# Designing a nanobody against an SRPBCC family protein

The target is an SRPBCC family protein from Runella.

Target sequence: MNSNLLTLKTSIIIEAPAAEVWDALTNPEMVKKYFFGSQMITTWKEGESIRFTGEWEGQTYEDKGTVLSFKPAHYLAYSYWSSMGGTPDLPENYAQIEYYVEPLENGTQVSVTQDSIKDETAQHHSENLWQLVLGEMKKLLEK

Starting nanobody, numbered sequentially along the chain: QVQLVESGGGLVQPGRSLRLSCAASGYSLDFGGMAWYRQAPGKQRELVASILGDGSTNYADSVKGRFTISRDNGKNTVYLQMNSLKPEDTAVYYCNVRGTDYWGQGTQVTVSS

This is the structural model for those sequences.
Amino acid sequence: MNSNLLTLKTSIIIEAPAAEVWDALTNPEMVKKYFFGSQMITTWKEGESIRFTGEWEGQTYEDKGTVLSFKPAHYLAYSYWSSMGGTPDLPENYAQIEYYVEPLENGTQVSVTQDSIKDETAQHHSENLWQLVLGEMKKLLEK
Amino acid sequence: QVQLVESGGGLVQPGRSLRLSCAASGYSLDFGGMAWYRQAPGKQRELVASILGDGSTNYADSVKGRFTISRDNGKNTVYLQMNSLKPEDTAVYYCNVRGTDYWGQGTQVTVSS
């Protein structure tokens, strides 16, 4: 759509096996613990929906998209639109989210990419939010 | 990196109005929600009003019909219009944003005869 849209990539190292990290990414009970209390609803079948629902400060929300790729223990991708954002639910307002899981000798590197970011302020904001989420996942898994 | 600056508080008589402002930096109102809270002496901080990026709002029962939350994305600012103020509205008012635990100093509102 807009050729000036930005992409982010950010990562964290979690001192836990890749299988536990993959469970945290794909298991709704785990996601709820580190992702703002969101309930993830998906089959992880490519082409099927993925949704995140919850409540923030008295307001319900539903973020949604479509599973684009699911490669167990290595990689997943989905399209994503947030009802909490200031954009209407139209195809041009969806972003592609990717997670990369890379085992290391003493842990796992988790990388997240997000495209379709409108400007540098939004990019910085999204990077901060991703780092908060990844940090909560790290705390959860390294207990 | 996220900074929130509240302003617009003061001492007012019951029945009067005030407008609070919350200027945000390092945070985009287009991608999230913002809320006003208040804390009276000896009480826990409580939600007053919230607004999402799509303009949807929510209010505590004690302020419905009297307070209005709004936003100006061009100025990255959220407002709280407080009408028909009562002594029980006396508190320090804070704003905050989803996904962060940053709190400013707040702005004092005192409603007294």

All structures and changes in binding here are computed predictions, not measurements.

## CDR2 and CDR1 at the target surface

What would you expect p.Leu52Gln to do to binding?

Probably weaken it, the model predicts. Binder Leu52, in CDR2, rests against target Trp56 and Gln59, whereas the glutamine variant has no reliable predicted placement. A polar amide may suit the tryptophan ring less than a hydrocarbon does. The starting design remains the parent, meaning the best design so far, from which each variant is made.

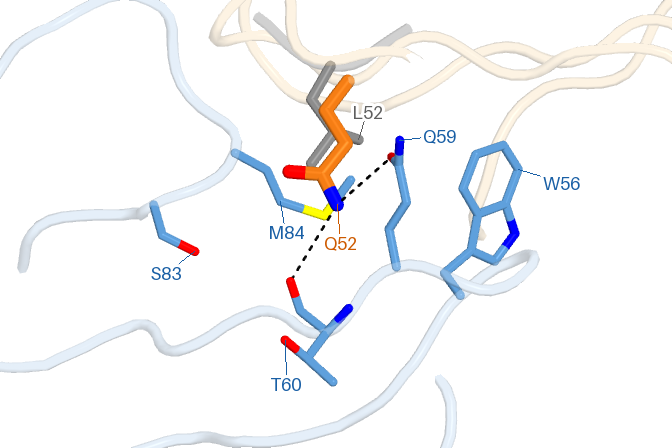
The p.Leu52Gln edit near target Trp56, Gln59 and Met84, with the old side chain gray, the new one orange and target residues blue. Only one of the repeated predictions is pictured each time, with dashes for its possible hydrogen bonds; the description keeps to bonds found in a majority of the models.

Is the p.Asp54Asn variant predicted to be a stronger or weaker binder than the parent?

Much stronger, by prediction, and it becomes the parent. In CDR2, Asp54 makes a backbone-to-backbone hydrogen bond with target Gly85. Asn54 keeps it and adds bonds to the backbone of target Ser83 and Met84, while binder Ser50 and Ser56 gain bonds to target Gln59. Unlike a carboxylate, an amide can donate a hydrogen bond, which plausibly suits this loop's carbonyls.

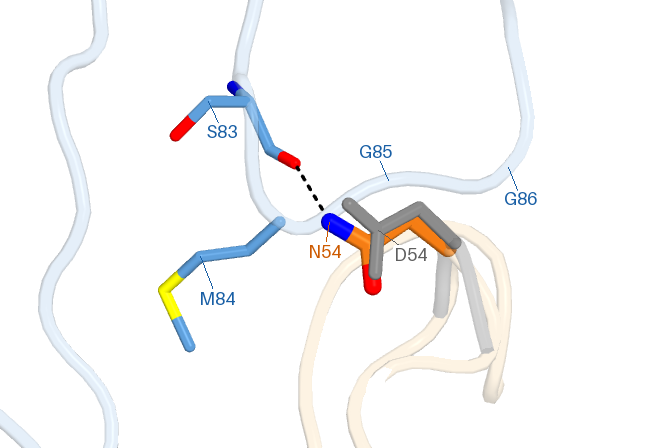
The p.Asp54Asn edit beside target Ser83, Met84 and Gly85.

Could p.Phe31Tyr + p.Asn54Glu boost the computed affinity for the target?

No, it is predicted to reduce binding. The CDR1 ring at position 31 moves from target His125 and Leu129 to Lys118 and Ala122. Binder Glu54 keeps only the bond to target Gly85, and binder Ser56 loses one to target Gln59. This reverses much of what asparagine brings, though either edit could be responsible.

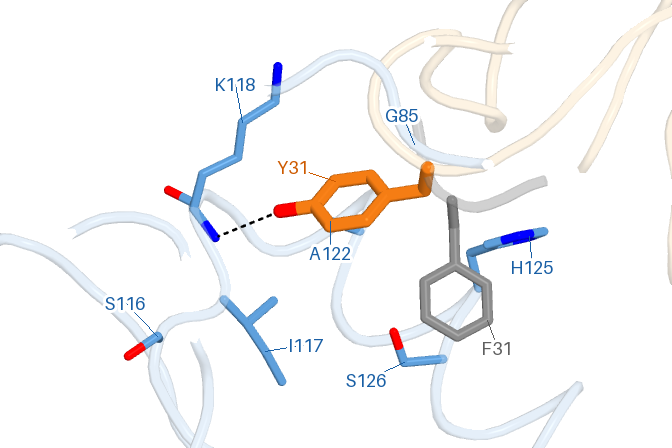
The p.Phe31Tyr edit near target Lys118, Ala122 and His125.

Would you label p.Phe31Gln a gain, a loss or neutral for modelled binding?

A predicted gain, and it is carried forward. Binder Phe31 lies against target His125 and Leu129, while Gln31 meets Ala122 and His125 on the same helix. A flexible, polar side chain may fit this partly polar surface better than a rigid ring.

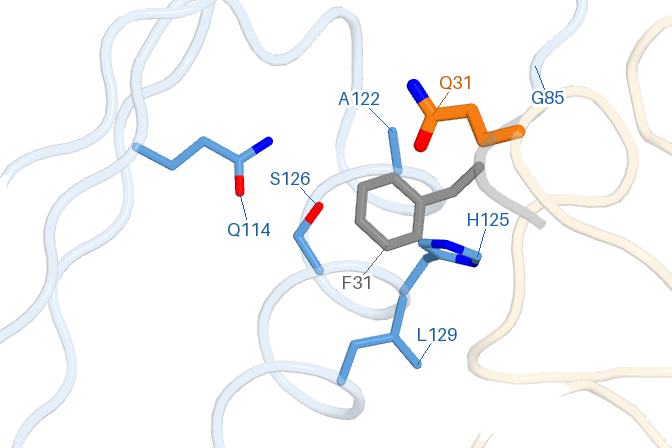
The p.Phe31Gln edit near target Ala122, His125, Ser126 and Leu129.

## The CDRs around the target's helix and Trp56

How would you expect p.Asp30Thr + p.Met34Ile + p.Ala35Leu to affect binding?

It is predicted to weaken it greatly. These CDR1 edits come with a different binding orientation. Binder residue 30 loses its salt bridge to target Lys118 and its backbone bond to target Gly86, residue 34 loses a faint contact with target Trp56, and residue 35 leaves that ring for target Leu68. Leucine may be too large for alanine's place, but its effect is not isolated.

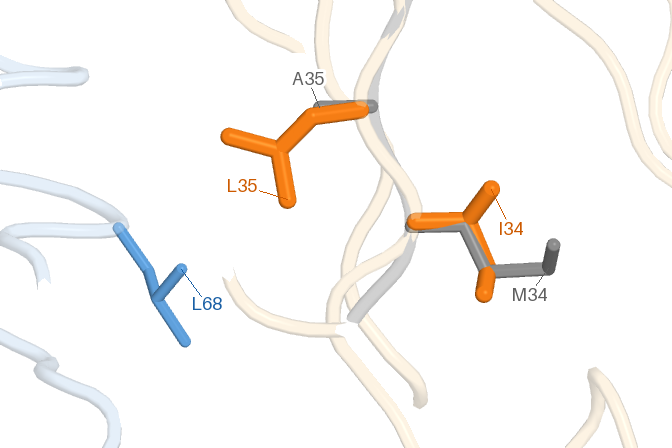
The p.Met34Ile + p.Ala35Leu edits near target Leu68, with the old binder overlaid on the new pose.

Is p.Tyr27Trp + p.Asp30Leu + p.Gly99Leu expected to bind more strongly or more weakly than the parent?

More weakly, in the model. In CDR1, Trp27 extends tyrosine's contact with target His125 to Asn128, Leu129 and Leu132. In CDR3, Leu99 presses against target Phe36 and Leu129, where glycine only grazes Phe36 and Leu132. However, binder Leu30 loses aspartate's salt bridge and backbone bond, and binder Arg98 leaves target Phe36. The added packing apparently cannot repay those losses.

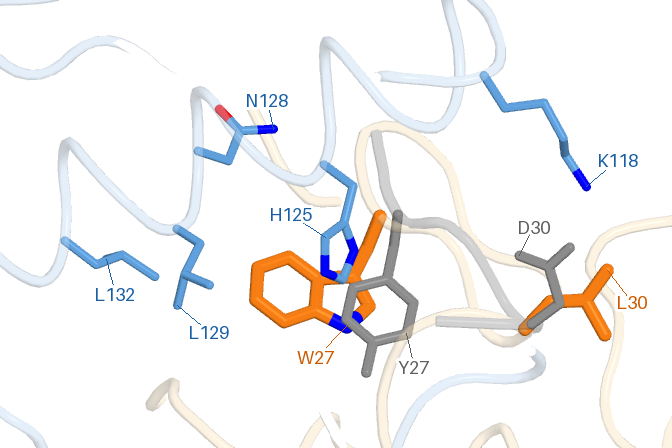
The p.Tyr27Trp + p.Asp30Leu edits near target Lys118, His125 and Leu129.

Might p.Leu52Gln + p.Arg98Trp raise the predicted affinity?

No, the computed affinity drops sharply. In the parent, CDR3's Arg98 lies against target Phe36, Trp56, Tyr61 and Met84 and hydrogen-bonds to Ser38 and Tyr61, while binder Leu52 covers target Trp56, Gln59 and Met84. The variant cannot be placed with confidence. Tryptophan lacks arginine's flexible stem and charged tip, which may compound the cost of glutamine at 52.

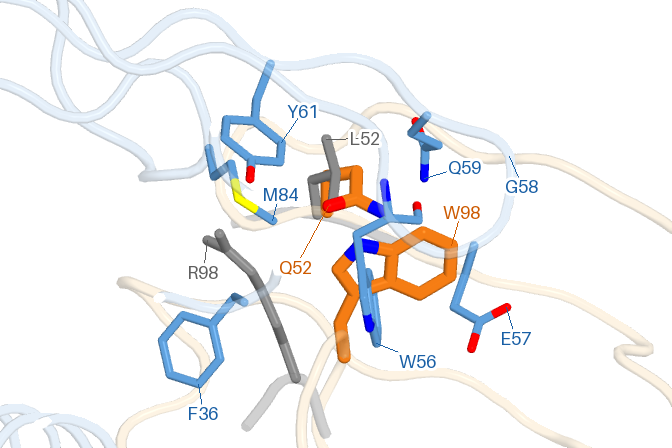
The p.Leu52Gln + p.Arg98Trp variant overlaid on the earlier pose, near target Phe36, Trp56 and Tyr61.

Is p.Gly33Leu + p.Ala35Asn a gain, a loss or neutral?

A large predicted loss. In the parent's CDR1, Gly33 brushes target Trp56 and Ala35 sits against it. No dependable arrangement emerges for the variant, so crowding of that ring by the larger side chains is only an inference.

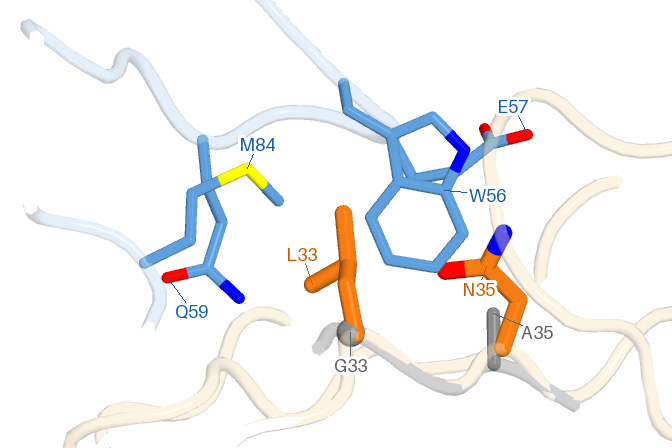
The p.Gly33Leu + p.Ala35Asn variant overlaid on the earlier pose, near target Trp56 and Glu57.

## CDR2 and CDR1 along the target's Met84 loop and Gln59

What is p.Gly53His expected to do to binding strength?

Reduce it severely, the model predicts. Gly53 in CDR2 shares a backbone hydrogen bond with target Met84, and with histidine the model finds no convincing complex. Such a close approach between backbones may leave little room for a side chain.

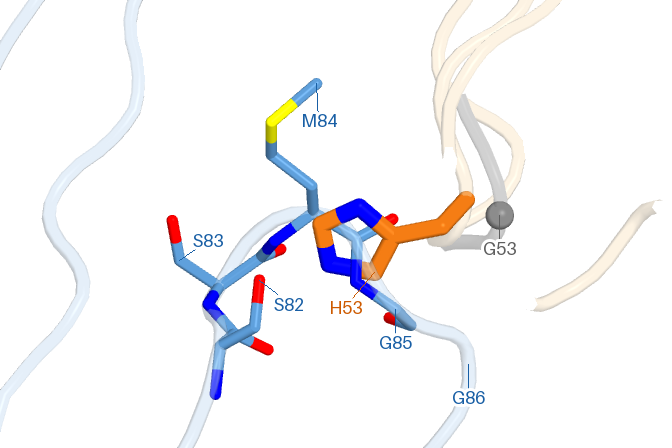
The p.Gly53His variant overlaid on the earlier pose, beside target Ser83, Met84 and Gly85.

Would you expect p.Ser28Arg + p.Asp30Phe + p.Gly53Ser to be stronger or weaker than the parent?

It is predicted to be far weaker. All three original binder residues make backbone hydrogen bonds: Ser28 to target His125, Asp30 to target Gly86, and Gly53 to target Met84. The variant's placement is uncertain and no single edit can be blamed, although phenylalanine cannot replace the salt bridge to target Lys118.

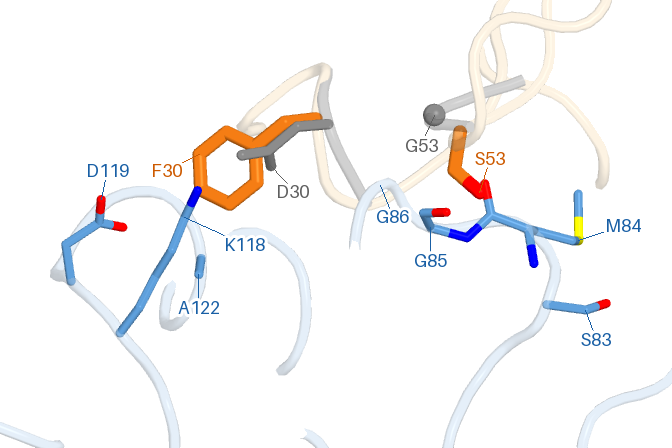
The p.Asp30Phe + p.Gly53Ser edits overlaid on the earlier pose, near target Met84, Gly86 and Lys118.

Could p.Tyr27Trp + p.Ser56Gly tighten the modelled binding?

Yes, it is predicted to, and both edits join the parent. Binder Trp27 only skims target His125, which tyrosine contacts more fully. In CDR2, Gly56 gives up serine's side-chain bond to target Gln59 but keeps the backbone one, and binder Thr57 adds another. Glycine may let the backbone settle against Gln59, but neither edit is tested alone.

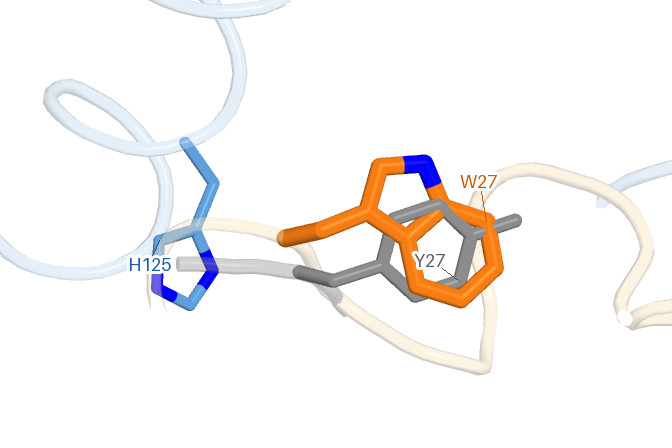
The p.Tyr27Trp edit beside target His125.

How would you class p.Leu52Gln + p.Gly56Ala: gain, loss or neutral?

As a large computed loss. Binder Gln52 hydrogen-bonds to target Gln59 and touches Met84, but lacks leucine's contact with target Trp56. Binder residues 56 and 57 both lose their backbone bonds to Gln59. One new polar contact seems a poor exchange for hydrophobic packing and two bonds.

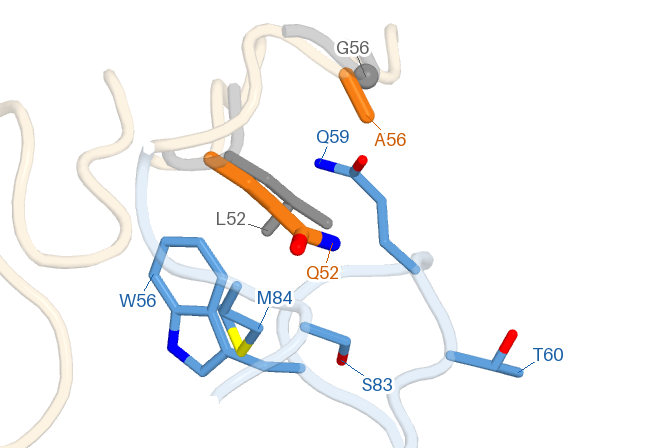
The p.Leu52Gln + p.Gly56Ala edits near target Trp56, Gln59 and Met84.

What effect, if any, would you expect from p.Gly53Pro?

Much weaker predicted binding. Binder Pro53 leans on target Gly85, but glycine's bond to target Met84 disappears. So do the backbone bonds from binder Gly26, Asp30 and Asn54 to target Asn128, Gly86 and Gly85, respectively. Proline restricts the backbone and has no amide hydrogen, so it may disturb the fit well beyond its own position.

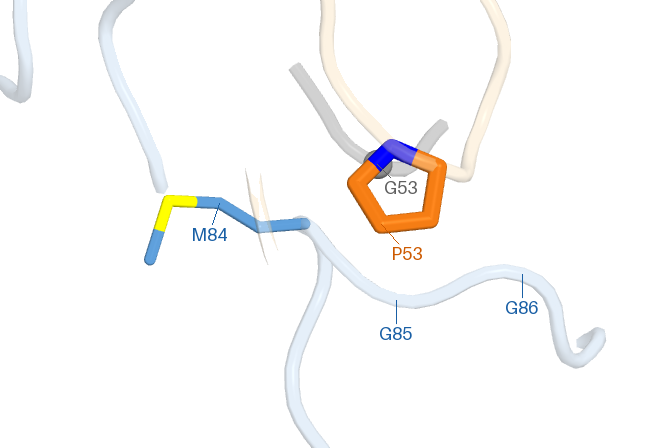
The p.Gly53Pro edit beside target Met84, Gly85 and Gly86.

Would you expect p.Gly26Asp + p.Ser50Leu to make a stronger or weaker binder?

A far weaker one is predicted. In the parent, CDR1's Gly26 bonds through its backbone to target Asn128, and CDR2's Ser50 bonds to target Gln59 and the Glu57 backbone. The variant has no trustworthy modelled position. Replacing a small hydroxyl with bulky leucine is a plausible cause, though the new charge may contribute.

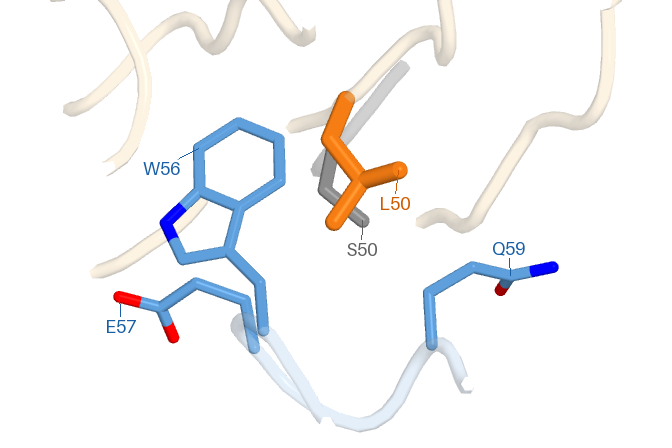
The p.Ser50Leu edit near target Trp56, Glu57 and Gln59.

Could p.Gly53His improve the computed affinity now that the parent carries Trp27 and Gly56?

No, predicted binding again falls steeply. The parent still bonds to target Met84 through Gly53, and the variant again yields no reliable complex. The intervening edits apparently make no room for histidine.

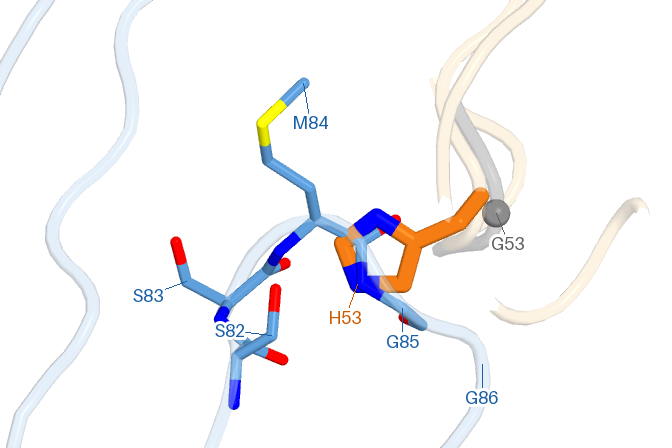
The p.Gly53His variant overlaid on its parent's pose, near target Met84, Gly85 and Gly86.

## The interface rim and the Met84 loop

Does p.Gly26Leu + p.Met34Phe + p.Thr100Ser count as a gain, a loss or neutral?

A modelled gain, and all three edits are kept. In CDR1, Leu26 trades glycine's backbone bond to target Asn128 for light contact with His124, His125 and Asn128. Binder residue 34 still just grazes target Trp56, as CDR3's residue 100 does target Leu132. These contacts do not explain the improvement.

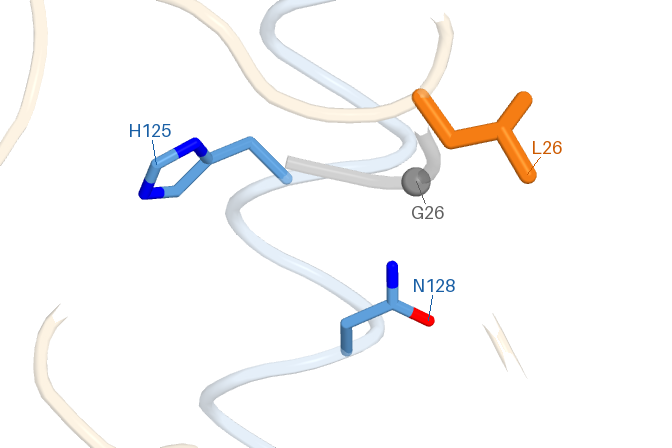
The p.Gly26Leu edit near target His125 and Asn128.

What do you expect p.Gly53Asn to do to binding?

Weaken it substantially, by prediction. Binder Asn53 retains the backbone bond to target Met84 and adds contact with Gly85, yet binder Asp30 and Asn54 lose their backbone bonds to target Gly86 and Gly85. Accommodating a side chain here seems to cost neighboring bonds.

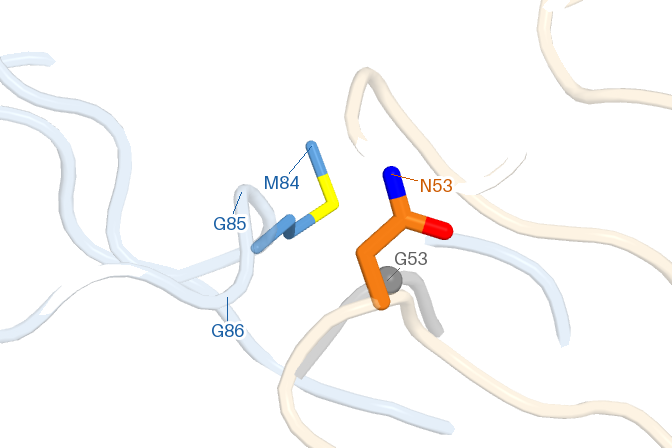
The p.Gly53Asn edit beside target Met84, Gly85 and Gly86.

Is p.Asp30Thr + p.Phe34Leu + p.Asn54Met expected to be a stronger or weaker binder than the parent?

Much weaker, according to the prediction. Binder Thr30 keeps the backbone bond to target Gly86 but loses the Lys118 salt bridge, and binder residue 34 stays in faint contact with target Trp56. Binder Met54 holds its bond to target Gly85 and reaches Gly86, Thr87 and Pro88, but forfeits the bonds to Ser83 and Met84. The lost polar contacts are the likeliest explanation.

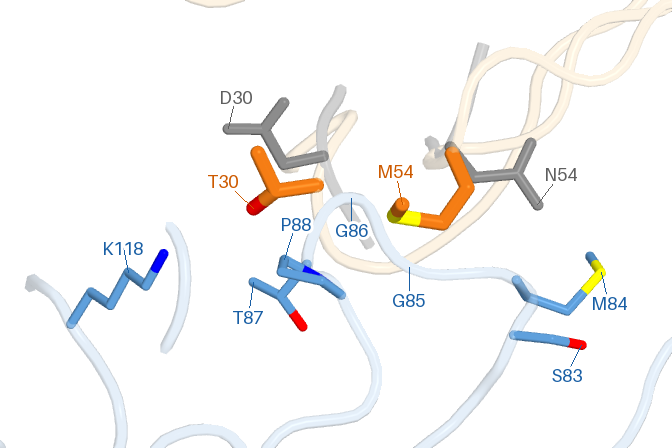
The p.Asp30Thr + p.Asn54Met edits near target Ser83 through Pro88 and Lys118.

## The whole interface

The best design overall carries p.Gly26Leu + p.Tyr27Trp + p.Phe31Gln + p.Met34Phe + p.Asp54Asn + p.Ser56Gly + p.Thr100Ser and is predicted to bind far better than the starting nanobody.

Final sequence: QVQLVESGGGLVQPGRSLRLSCAASLWSLDQGGFAWYRQAPGKQRELVASILGNGGTNYADSVKGRFTISRDNGKNTVYLQMNSLKPEDTAVYYCNVRGSDYWGQGTQVTVSS

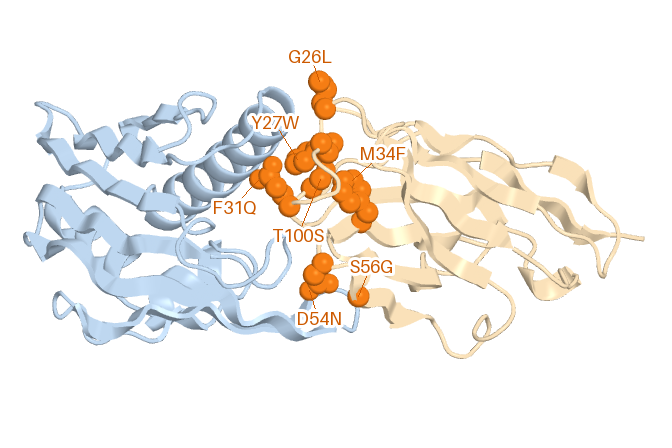
The final complex, with the target pale blue, the binder pale orange and side chains that differ from the start as orange spheres.

The predictions favor a binder that follows the target's Ser83 to Gly86 loop closely. That means glycine at binder position 53, a short neutral amide at 54, and aspartate at 30, which also pairs with target Lys118. Against the target helix they favor glutamine at 31, which in the final model hydrogen-bonds to target Ser126. Binder Trp27 and Ser28 also lie along that helix, although the edits at 26, 27, 34, 56 and 100 are supported only in combination.

Around target Trp56, the favored binder residues are hydrophobic Leu52, small Gly33 and Ala35, and long, hydrogen-bonding Arg98. Target Glu57 and Gln59 are held by binder Tyr37, Ser50 and Asn58 and the backbone of Gly56 and Thr57, with framework Leu47 alongside.

The predictions argue most directly against replacing binder Gly53 or putting glutamine at 52. Combined edits also suggest avoiding bulk at 33, 35 and 50, and avoiding extra hydrophobic contact that comes at the cost of the salt bridge or the hydrogen bonds to the target loop.